Side-chain swaps in a minibinder for a ParB family partition protein

The target is a ParB/RepB/Spo0J family partition protein from Rhodobacterales.

Target sequence: MTSMQADFTPTPEVIALDDLTLSALNPRQTHDEASIALLAESLVTCGLMQNLGGYRDAEGRVAIVFGGRRLAALRIAVQQRPDLAQVPVALAPDEDTARLWAQSENIAREALAPVDEIRAYGRMRDAGATVPQIAQAFGSTEAHVYRRLKLADLPGFVLDALAAQKITLGVAACFTVANDLDLAQEAMNRITGQRYACSEHEVRRWLQPEAVGPSDRRVRFVGE

Starting binder sequence: MSEEQRKIRAAFIETMEEAREREKKRRKKKGSSSGSASDFLASLSKEELEALAFFLFQMRSSQ

The two are predicted to dock like this:
Amino acid sequence: MTSMQADFTPTPEVIALDDLTLSALNPRQTHDEASIALLAESLVTCGLMQNLGGYRDAEGRVAIVFGGRRLAALRIAVQQRPDLAQVPVALAPDEDTARLWAQSENIAREALAPVDEIRAYGRMRDAGATVPQIAQAFGSTEAHVYRRLKLADLPGFVLDALAAQKITLGVAACFTVANDLDLAQEAMNRITGQRYACSEHEVRRWLQPEAVGPSDRRVRFVGE
Amino acid sequence: MSEEQRKIRAAFIETMEEAREREKKRRKKKGSSSGSASDFLASLSKEELEALAFFLFQMRSSQ
Repeated sequence: MTSMQADFTPTPEVIALDDLTLSALNPRQTHDEASIALLAESLVTCGLMQNLGGYRDAEGRVAIVFGGRRLAALRIAVQQRPDLAQVPVALAPDEDTARLWAQSENIAREALAPVDEIRAYGRMRDAGATVPQIAQAFGSTEAHVYRRLKLADLPGFVLDALAAQKITLGVAACFTVANDLDLAQEAMNRITGQRYACSEHEVRRWLQPEAVGPSDRRVRFVGE
Repeated sequence: MSEEQRKIRAAFIETMEEAREREKKRRKKKGSSSGSASDFLASLSKEELEALAFFLFQMRSSQ
């Protein structure tokens, strides 16, 4: 690899979906059917936002080394959107690059703690990446990326507490309801100052004003 | 090459470097338990990470 070039733009080849297989270099071959179906819906709506990664053998056949979930989802999506049968594939120039791409698949799901995912997705969104681009790059679902992005806008002291393992992801998520940074800080001080775990219900109550009418007493006697 | 793509790749690289540093500290405290993805991330050179970011975030827009 030469000295740093931030602008490497390989020309993809367009290859028929029926001519693609998953490479043996890819160490992961598990697919959750429900997540693949959701990914297929995204492909129908948004198209393939990034090239798959492939490697051409000596016989000229191309096997996918990166994007195995997208390959599976394309086989579904093509039934609703036939133009997806022409697949753009970036070809790795050598076997070492092919292995690098294959090994990098699913980094987010396996290498990143939740706080690292949240920060990564937030920074990439702020830099201009779309949810589909983030999901495709990290081998995640758009729904998962969306949920993480809601947490990316949490105050820094909340994300720092999550990173320091002082609160759980569920507790951190409660802070999305906060309108007032002073209340949020006070709630955090309570959570970290107590010697017992706080329920998420208690945390949300602390973060929301108690201004709603006091007559809202659930009428539990209406049956069932 | 758009400036947006450069920013996205830089954001990815910065985040992966921070994740590597956090994992490194965690291993020192608790003694390491190998995770293959964590080991892979730790093994990447800076040049490999940058090449990977370039690959991952190429866009198929009006270029």

All structures here are modelled, and every verdict on binding is a prediction from scoring the modelled interface, not a measurement.

Trial 1. The first swap is L56F, in the binder's third helix, where Leu56 rests against the target's Phe66 and makes a backbone hydrogen bond to its Gln50. Predicted affinity is lower than for the starting design, which remains the baseline. The variant cannot be placed reliably on the target. A rigid ring may be too bulky for the space that leucine fills.

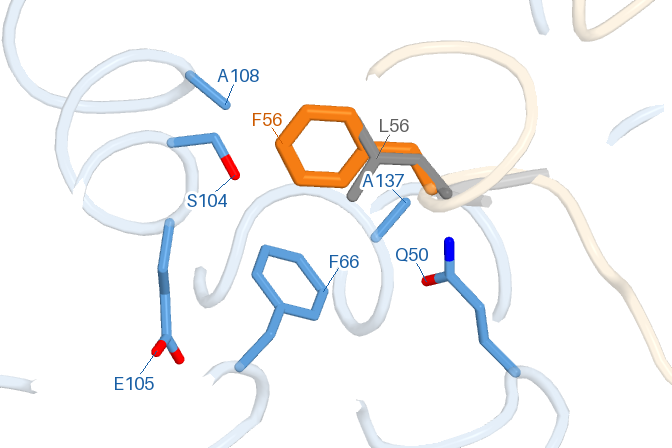
L56F near target Gln50, Phe66 and Ser104, with the old side chain gray, the new one orange and target residues blue. In every panel, a dashed line is a polar contact in that particular model; the text goes by what most predictions agree on, which may be fewer bonds.

Trial 2. E50M replaces a third-helix glutamate that has no consistent contact with the target. The swap is predicted to impair binding and is dropped. No dependable bound structure emerges, and the contacts offer no explanation.

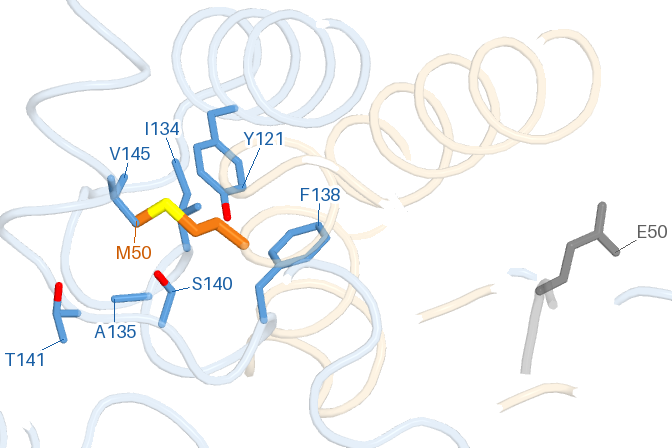
E50M laid onto the earlier design's pose, with target Tyr121, Ile134 and Phe138.

Trial 3. In the second helix, S38Q lengthens a serine that only grazes target Glu110 and Ala111. The variant ranks about level with the baseline, so serine stays. Gln38 does reach far enough to rest on Ala111, but that contact apparently adds little.

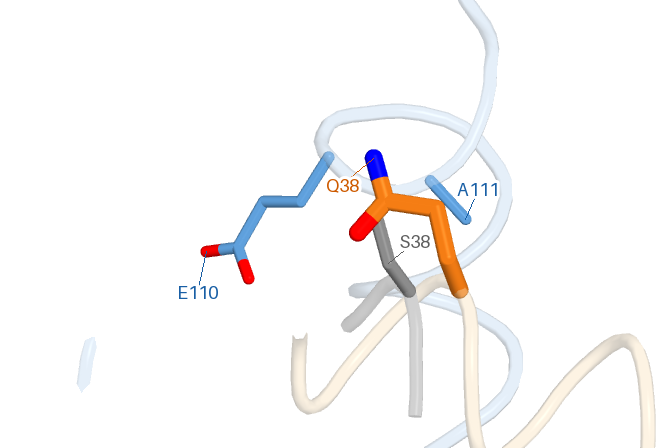
S38Q beside target Glu110 and Ala111.

Trial 4. A19N and F55S come together. Ala19, in the first helix, lies against target Asp116, while Phe55, in the third, meets target Gly53, Phe66 and Trp101. The pair is inferior by the score and is discarded. Its placement on the target is uncertain. Losing a ring from an aromatic cluster is a plausible cause, but asparagine is also a poorer helix former than alanine, and the effects cannot be separated.

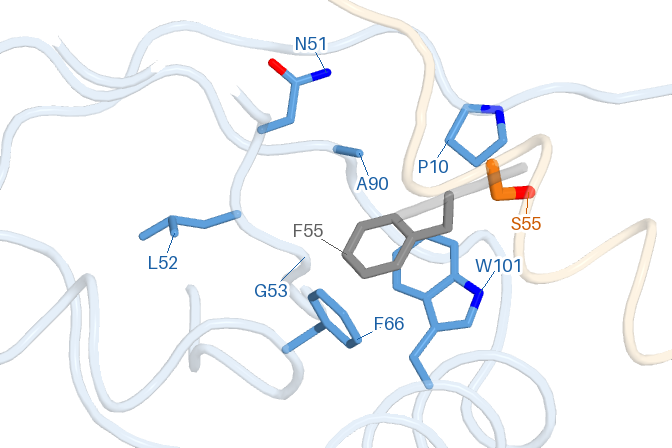
F55S with target Gly53, Phe66 and Trp101.

Trial 5. E50Q removes the charge of binder Glu50, which has no steady partner on the target, while keeping its shape. This ranks lower, and the baseline is unchanged. Again the model finds no convincing way to dock the binder. Both replacements here are neutral, so the negative charge may matter indirectly, though no contact shows how.

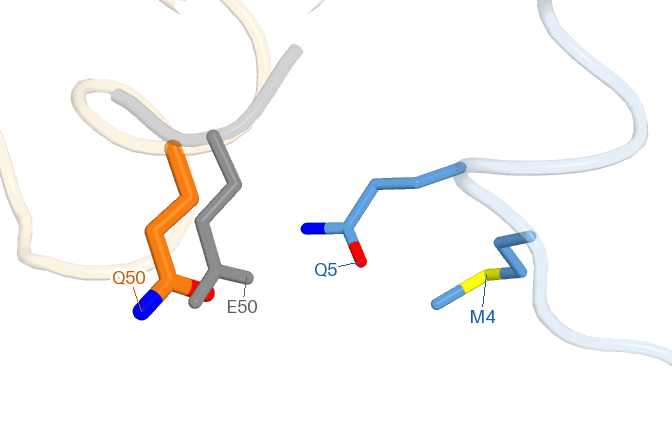
E50Q with target Met4 and Gln5.

Trial 6. I8L and T15G both alter the first helix. Ile8 touches target Met124, Ala127, Gly128 and Ala129; Thr15 touches target Arg119 and Ala120 and hydrogen-bonds to Arg123. Predicted affinity is much higher, and both swaps enter the baseline. Leu8 keeps the contacts with Ala127 through Ala129, while Gly15 only brushes Ala120 and Arg123. Binder Glu14 gains a salt bridge to target Arg123, and binder Phe12 reaches target Ala137. Binder Arg22 picks up target Val115 and is no longer near the like charge of target Arg119, while binder Phe57 loosens from target Met124. The helix may be settling into a better position, but this trial cannot divide the credit.

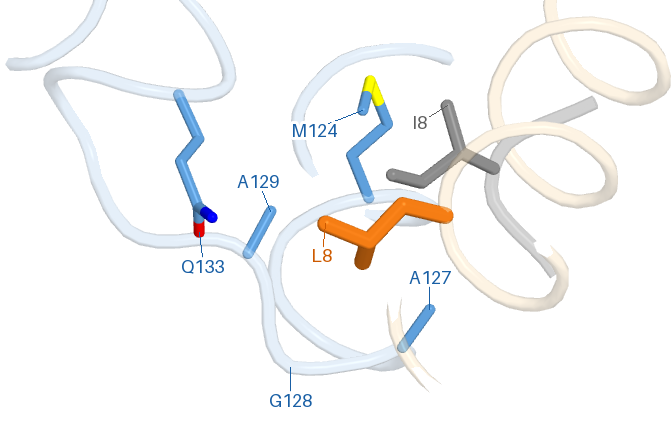
I8L with target Met124, Ala127, Gly128 and Ala129.

Trial 7. L8I restores isoleucine while keeping Gly15, replacing the leucine that covers target Ala127, Gly128 and Ala129. The reversal is predicted to impair binding, so Leu8 stays. Ile8 touches the same residues, but farther away binder Met59 loses target Leu52, and binder Arg60 loses its backbone hydrogen bond to target Gln136. Leucine therefore contributes in its own right, at least alongside Gly15, perhaps because it suits a helix better than beta-branched isoleucine.

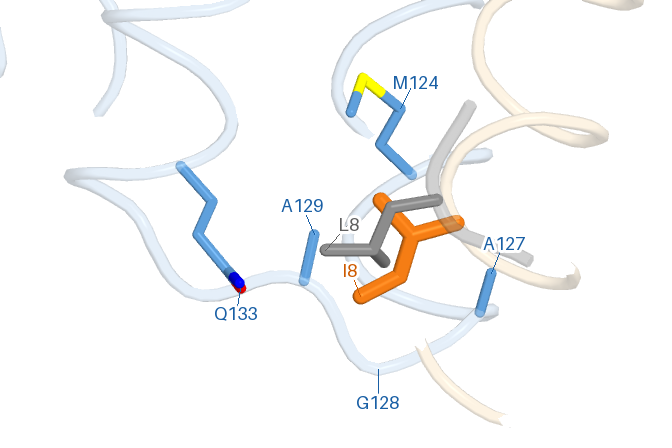
L8I with target Ala127, Gly128 and Ala129.

Trial 8. F57I changes a third-helix ring that now makes only glancing contact with target Met124 and Ala137. The variant ranks far lower and is set aside. Ile57 is just as loosely engaged. Binder Phe54 gains target Ala6, but binder Met59 loses target Asn51, and binder Arg60 loses its backbone bond to target Gln136 and its packing against Ala137. The ring may help hold this helix in position for its neighbours.

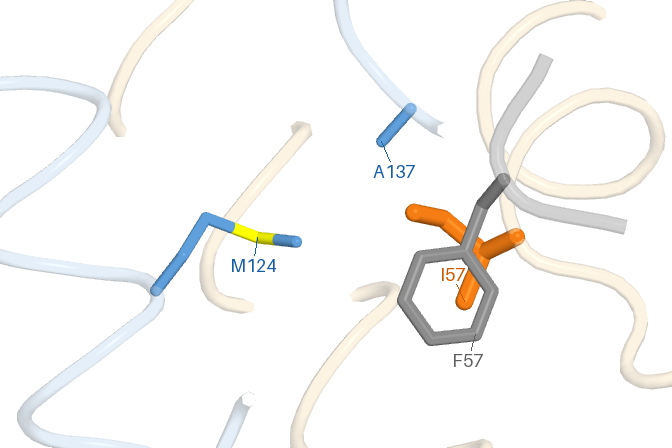
F57I near target Met124 and Ala137.

Trial 9. Next come F12Y and F55I. Binder Phe12 sits against target Met124, Ala137 and Phe138, and binder Phe55 against target Phe66 and Trp101. Predicted affinity is far lower, and neither swap is kept. Ile55 retains both aromatic partners, but Tyr12 loses Ala137. The binder's Leu8, Met59 and Arg60 also give up contacts with target Gly128, Asn51 and Gln136, respectively. A hydroxyl in a nonpolar patch could be responsible, as could the smaller filler at position 55.

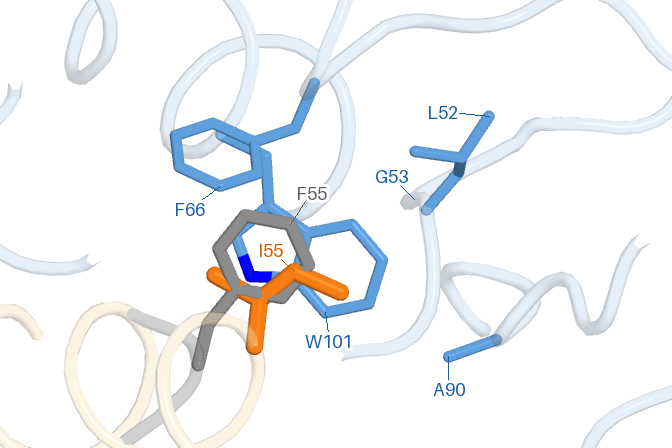
F55I with target Phe66 and Trp101.

Trial 10. R22M is paired with L44M. Binder Arg22 lies against target Val115 and forms a salt bridge with Asp116, while Leu44, in a binder loop, just skims target Leu100. The combination is greatly inferior by the score and is dropped. No trustworthy complex is produced. Methionine cannot form the salt bridge, which makes R22M the likelier suspect, though it is not tested alone.

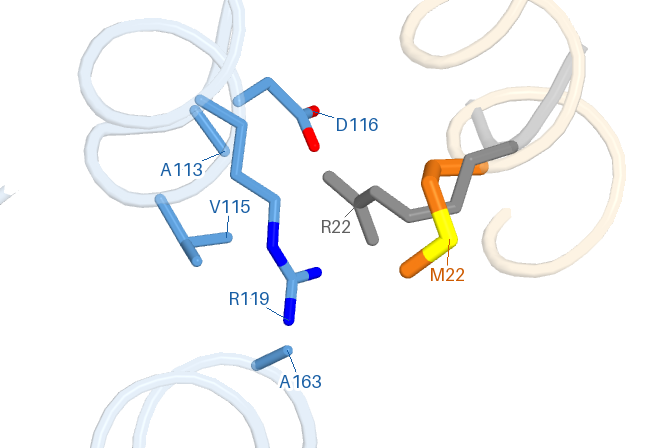
R22M near target Val115, Asp116 and Arg119.

Trial 11. F55W and R60A both fall in the third helix. Phe55 contacts target Phe66 and Trp101; Arg60 rests on target Ala137, hydrogen-bonds to its backbone and makes a backbone bond with target Gln136. The pair is predicted to impair binding severely, leaving the baseline as it is. The binder's position becomes unclear. Tryptophan may overfill the aromatic site, and alanine has neither the reach nor the side-chain hydrogen-bond donors of arginine.

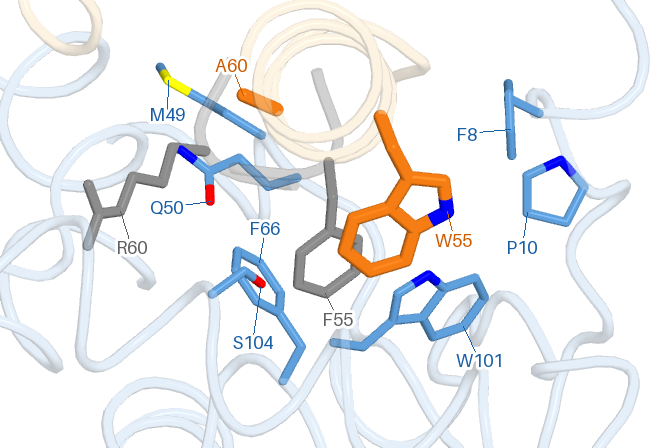
R60A and F55W with target Met49, Gln50, Phe66 and Trp101.

Trial 12. R22K, on its own, keeps a positive charge where binder Arg22 meets target Val115 and pairs with Asp116. It ranks far below the baseline, so arginine is retained. The model gives no reliable docking arrangement. Charge alone seems insufficient: arginine's longer reach and flat guanidinium group, which can hydrogen-bond to both carboxylate oxygens, may be what matters. That would also fit the methionine result.

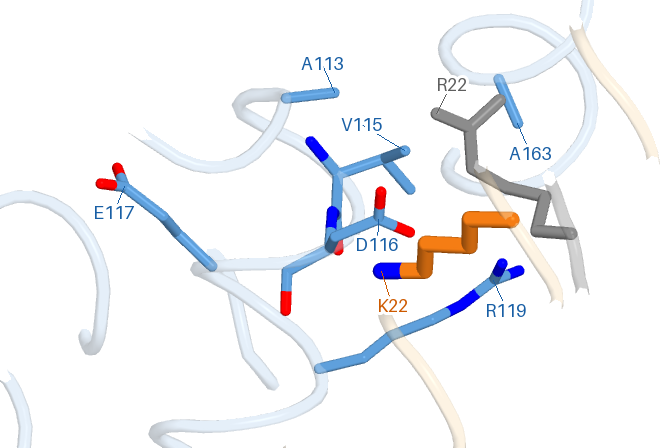
R22K laid onto the earlier design's pose, with target Val115, Asp116 and Arg119.

Trial 13. A37L enlarges a second-helix alanine that makes a backbone hydrogen bond with target Glu110. Predicted affinity is much lower, and Ala37 stays. Leu37 contacts target Ile107 and Leu112, but the backbone bond is gone, binder Met59 loses target Leu52, and binder Arg60 loses its packing against target Ala137. The extra bulk probably shifts the binder, costing more than the new hydrophobic contacts return.

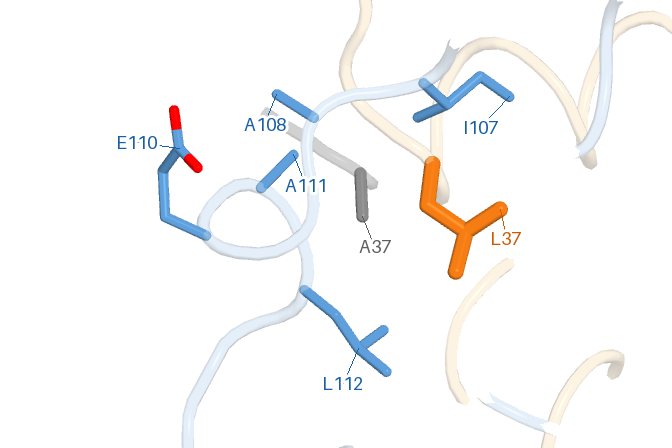
A37L with target Ile107, Glu110 and Leu112.

Trial 14. E18Y is combined with L56F. Binder Glu18 forms a salt bridge with target Arg123, and binder Leu56 leans on target Phe66. By the score the result is far inferior, and both swaps are discarded. No well-defined complex is found. Tyrosine removes a charge pair, but L56F already ranked lower by itself in the starting design, so the cost of E18Y is unknown.

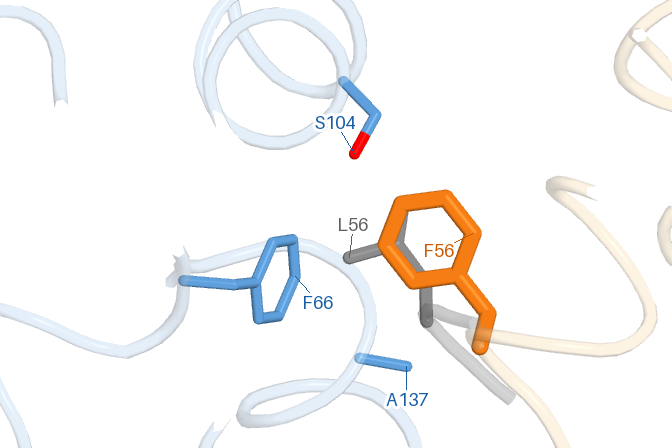
L56F with target Phe66, Ser104 and Ala137.

Trial 15. S61M sits at the end of the third helix, where serine hardly reaches target Gln136 and Ala137. The swap is predicted to improve binding and joins Leu8 and Gly15 in the baseline. Met61 lies along target Gln133, Gln136 and Ala137. Elsewhere, binder Met16 gains target Ala108, and binder Ala37 and Leu41 both settle against target Ala111. A long, flexible side chain likely covers helix surface that serine left open, including the nonpolar stems of the glutamines.

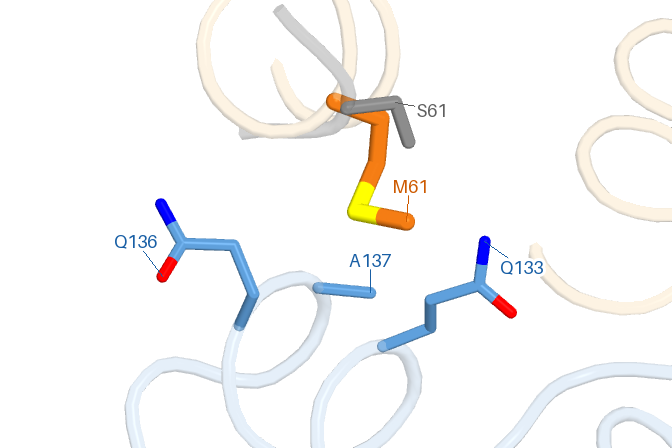
S61M with target Gln133, Gln136 and Ala137.

Trial 16. The swaps are L8E and E48H. Binder Leu8 covers target Ala127, Gly128 and Ala129, and Glu48, in the third helix, touches target Leu100. The variant ranks much lower and is not carried forward. Its binding mode is unresolved. A carboxylate would find no charged partner among the residues that leucine covers, although the histidine may share the blame.

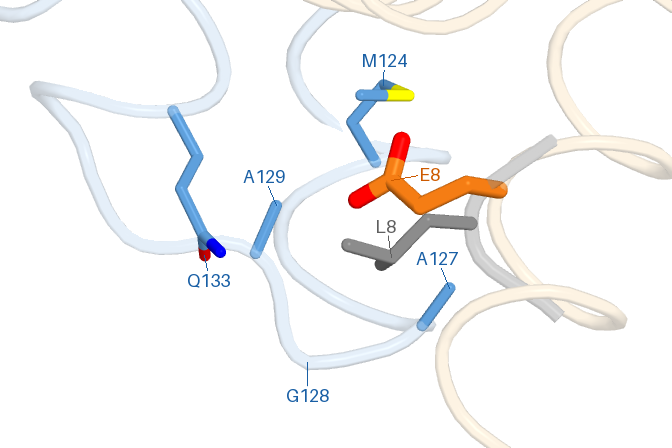
L8E laid onto the earlier design's pose, with target Ala127, Gly128 and Ala129.

Trial 17. A51E, in the third helix, and S62G, in the tail, replace residues with no lasting target contact. Predicted affinity is essentially unchanged, and the baseline stands. Glu51 hydrogen-bonds to target Thr97 and touches Leu100, while Gly62 remains unengaged. An exposed hydrogen bond may gain little over the bonds to water that it replaces.

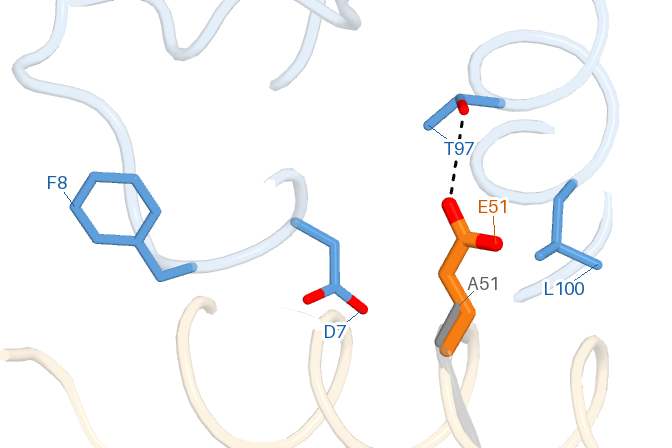
A51E with target Thr97 and Leu100.

Trial 18. K7R and L44I are both conservative. Binder Lys7, in the first helix, touches target Ala127, and binder Leu44 is at the fringe of target Leu100. The pair is neither superior nor inferior by the score and is not adopted. Arg7 hydrogen-bonds to the backbone of Ala127, while Ile44 stays marginal. Both positions seem to tolerate similar side chains, unless opposing effects cancel.

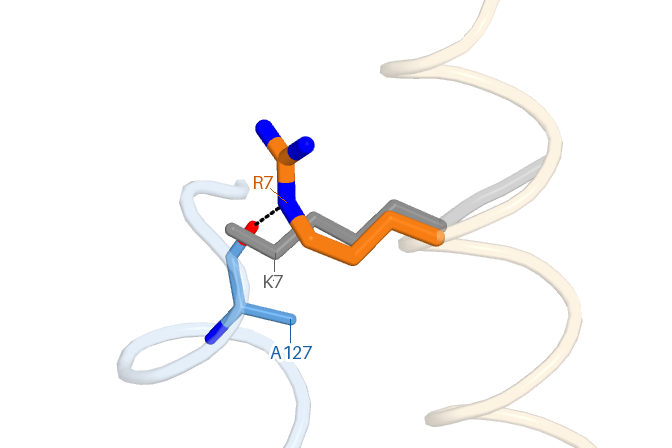
K7R beside target Ala127.

The best design overall comes from trial 15 and carries I8L, T15G and S61M. Its predicted affinity is far higher than that of the starting design, and its interface is modelled with confidence.

Final binder sequence: MSEEQRKLRAAFIEGMEEAREREKKRRKKKGSSSGSASDFLASLSKEELEALAFFLFQMRMSQ

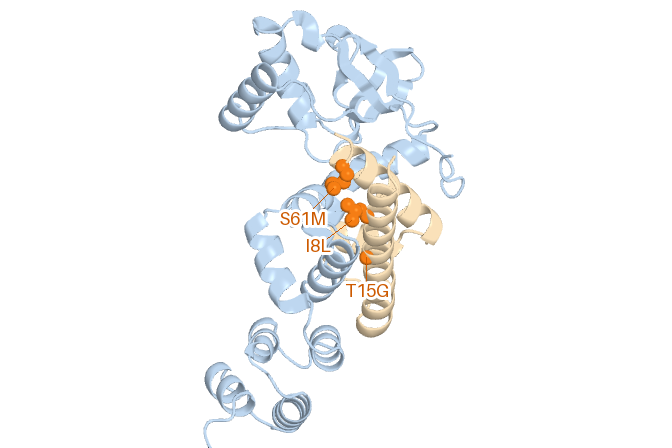
The whole final complex, with the target pale blue, the binder pale orange and side chains that differ from the start as orange spheres.

For this target, the predictions favor a first helix that combines nonpolar packing with charge pairs. On the binder, that means leucine at 8 over target Ala127 through Ala129, phenylalanine at 12 against target Met124 and Phe138, glutamates at 14 and 18 for target Arg123, and arginine at 22 for target Asp116. Glycine at 15 belongs to the best design, but its own contribution is not established. In the second helix, they favor a small residue at 37 beside target Glu110 and Ala111.

In the third helix, the favored binder residues are Phe55 and Leu56 at the aromatic patch around target Phe66, followed by Met59 against target Asn51, Leu52 and Phe66. Arg60 supplies hydrogen bonds to the target's backbone, and Met61 covers target Gln133, Gln136 and Ala137. Binder Glu50 and Phe57 are worth keeping despite their slight or absent direct contact.

The single swaps argue against isoleucine at 8 or 57, lysine at 22, leucine at 37, methionine or glutamine at 50, and phenylalanine at 56. The case against changing 12, 18, 55 or 60 is less certain, since it rests on paired swaps. New polar side chains at the rim, at 7, 38 and 51, add contacts without a predicted gain.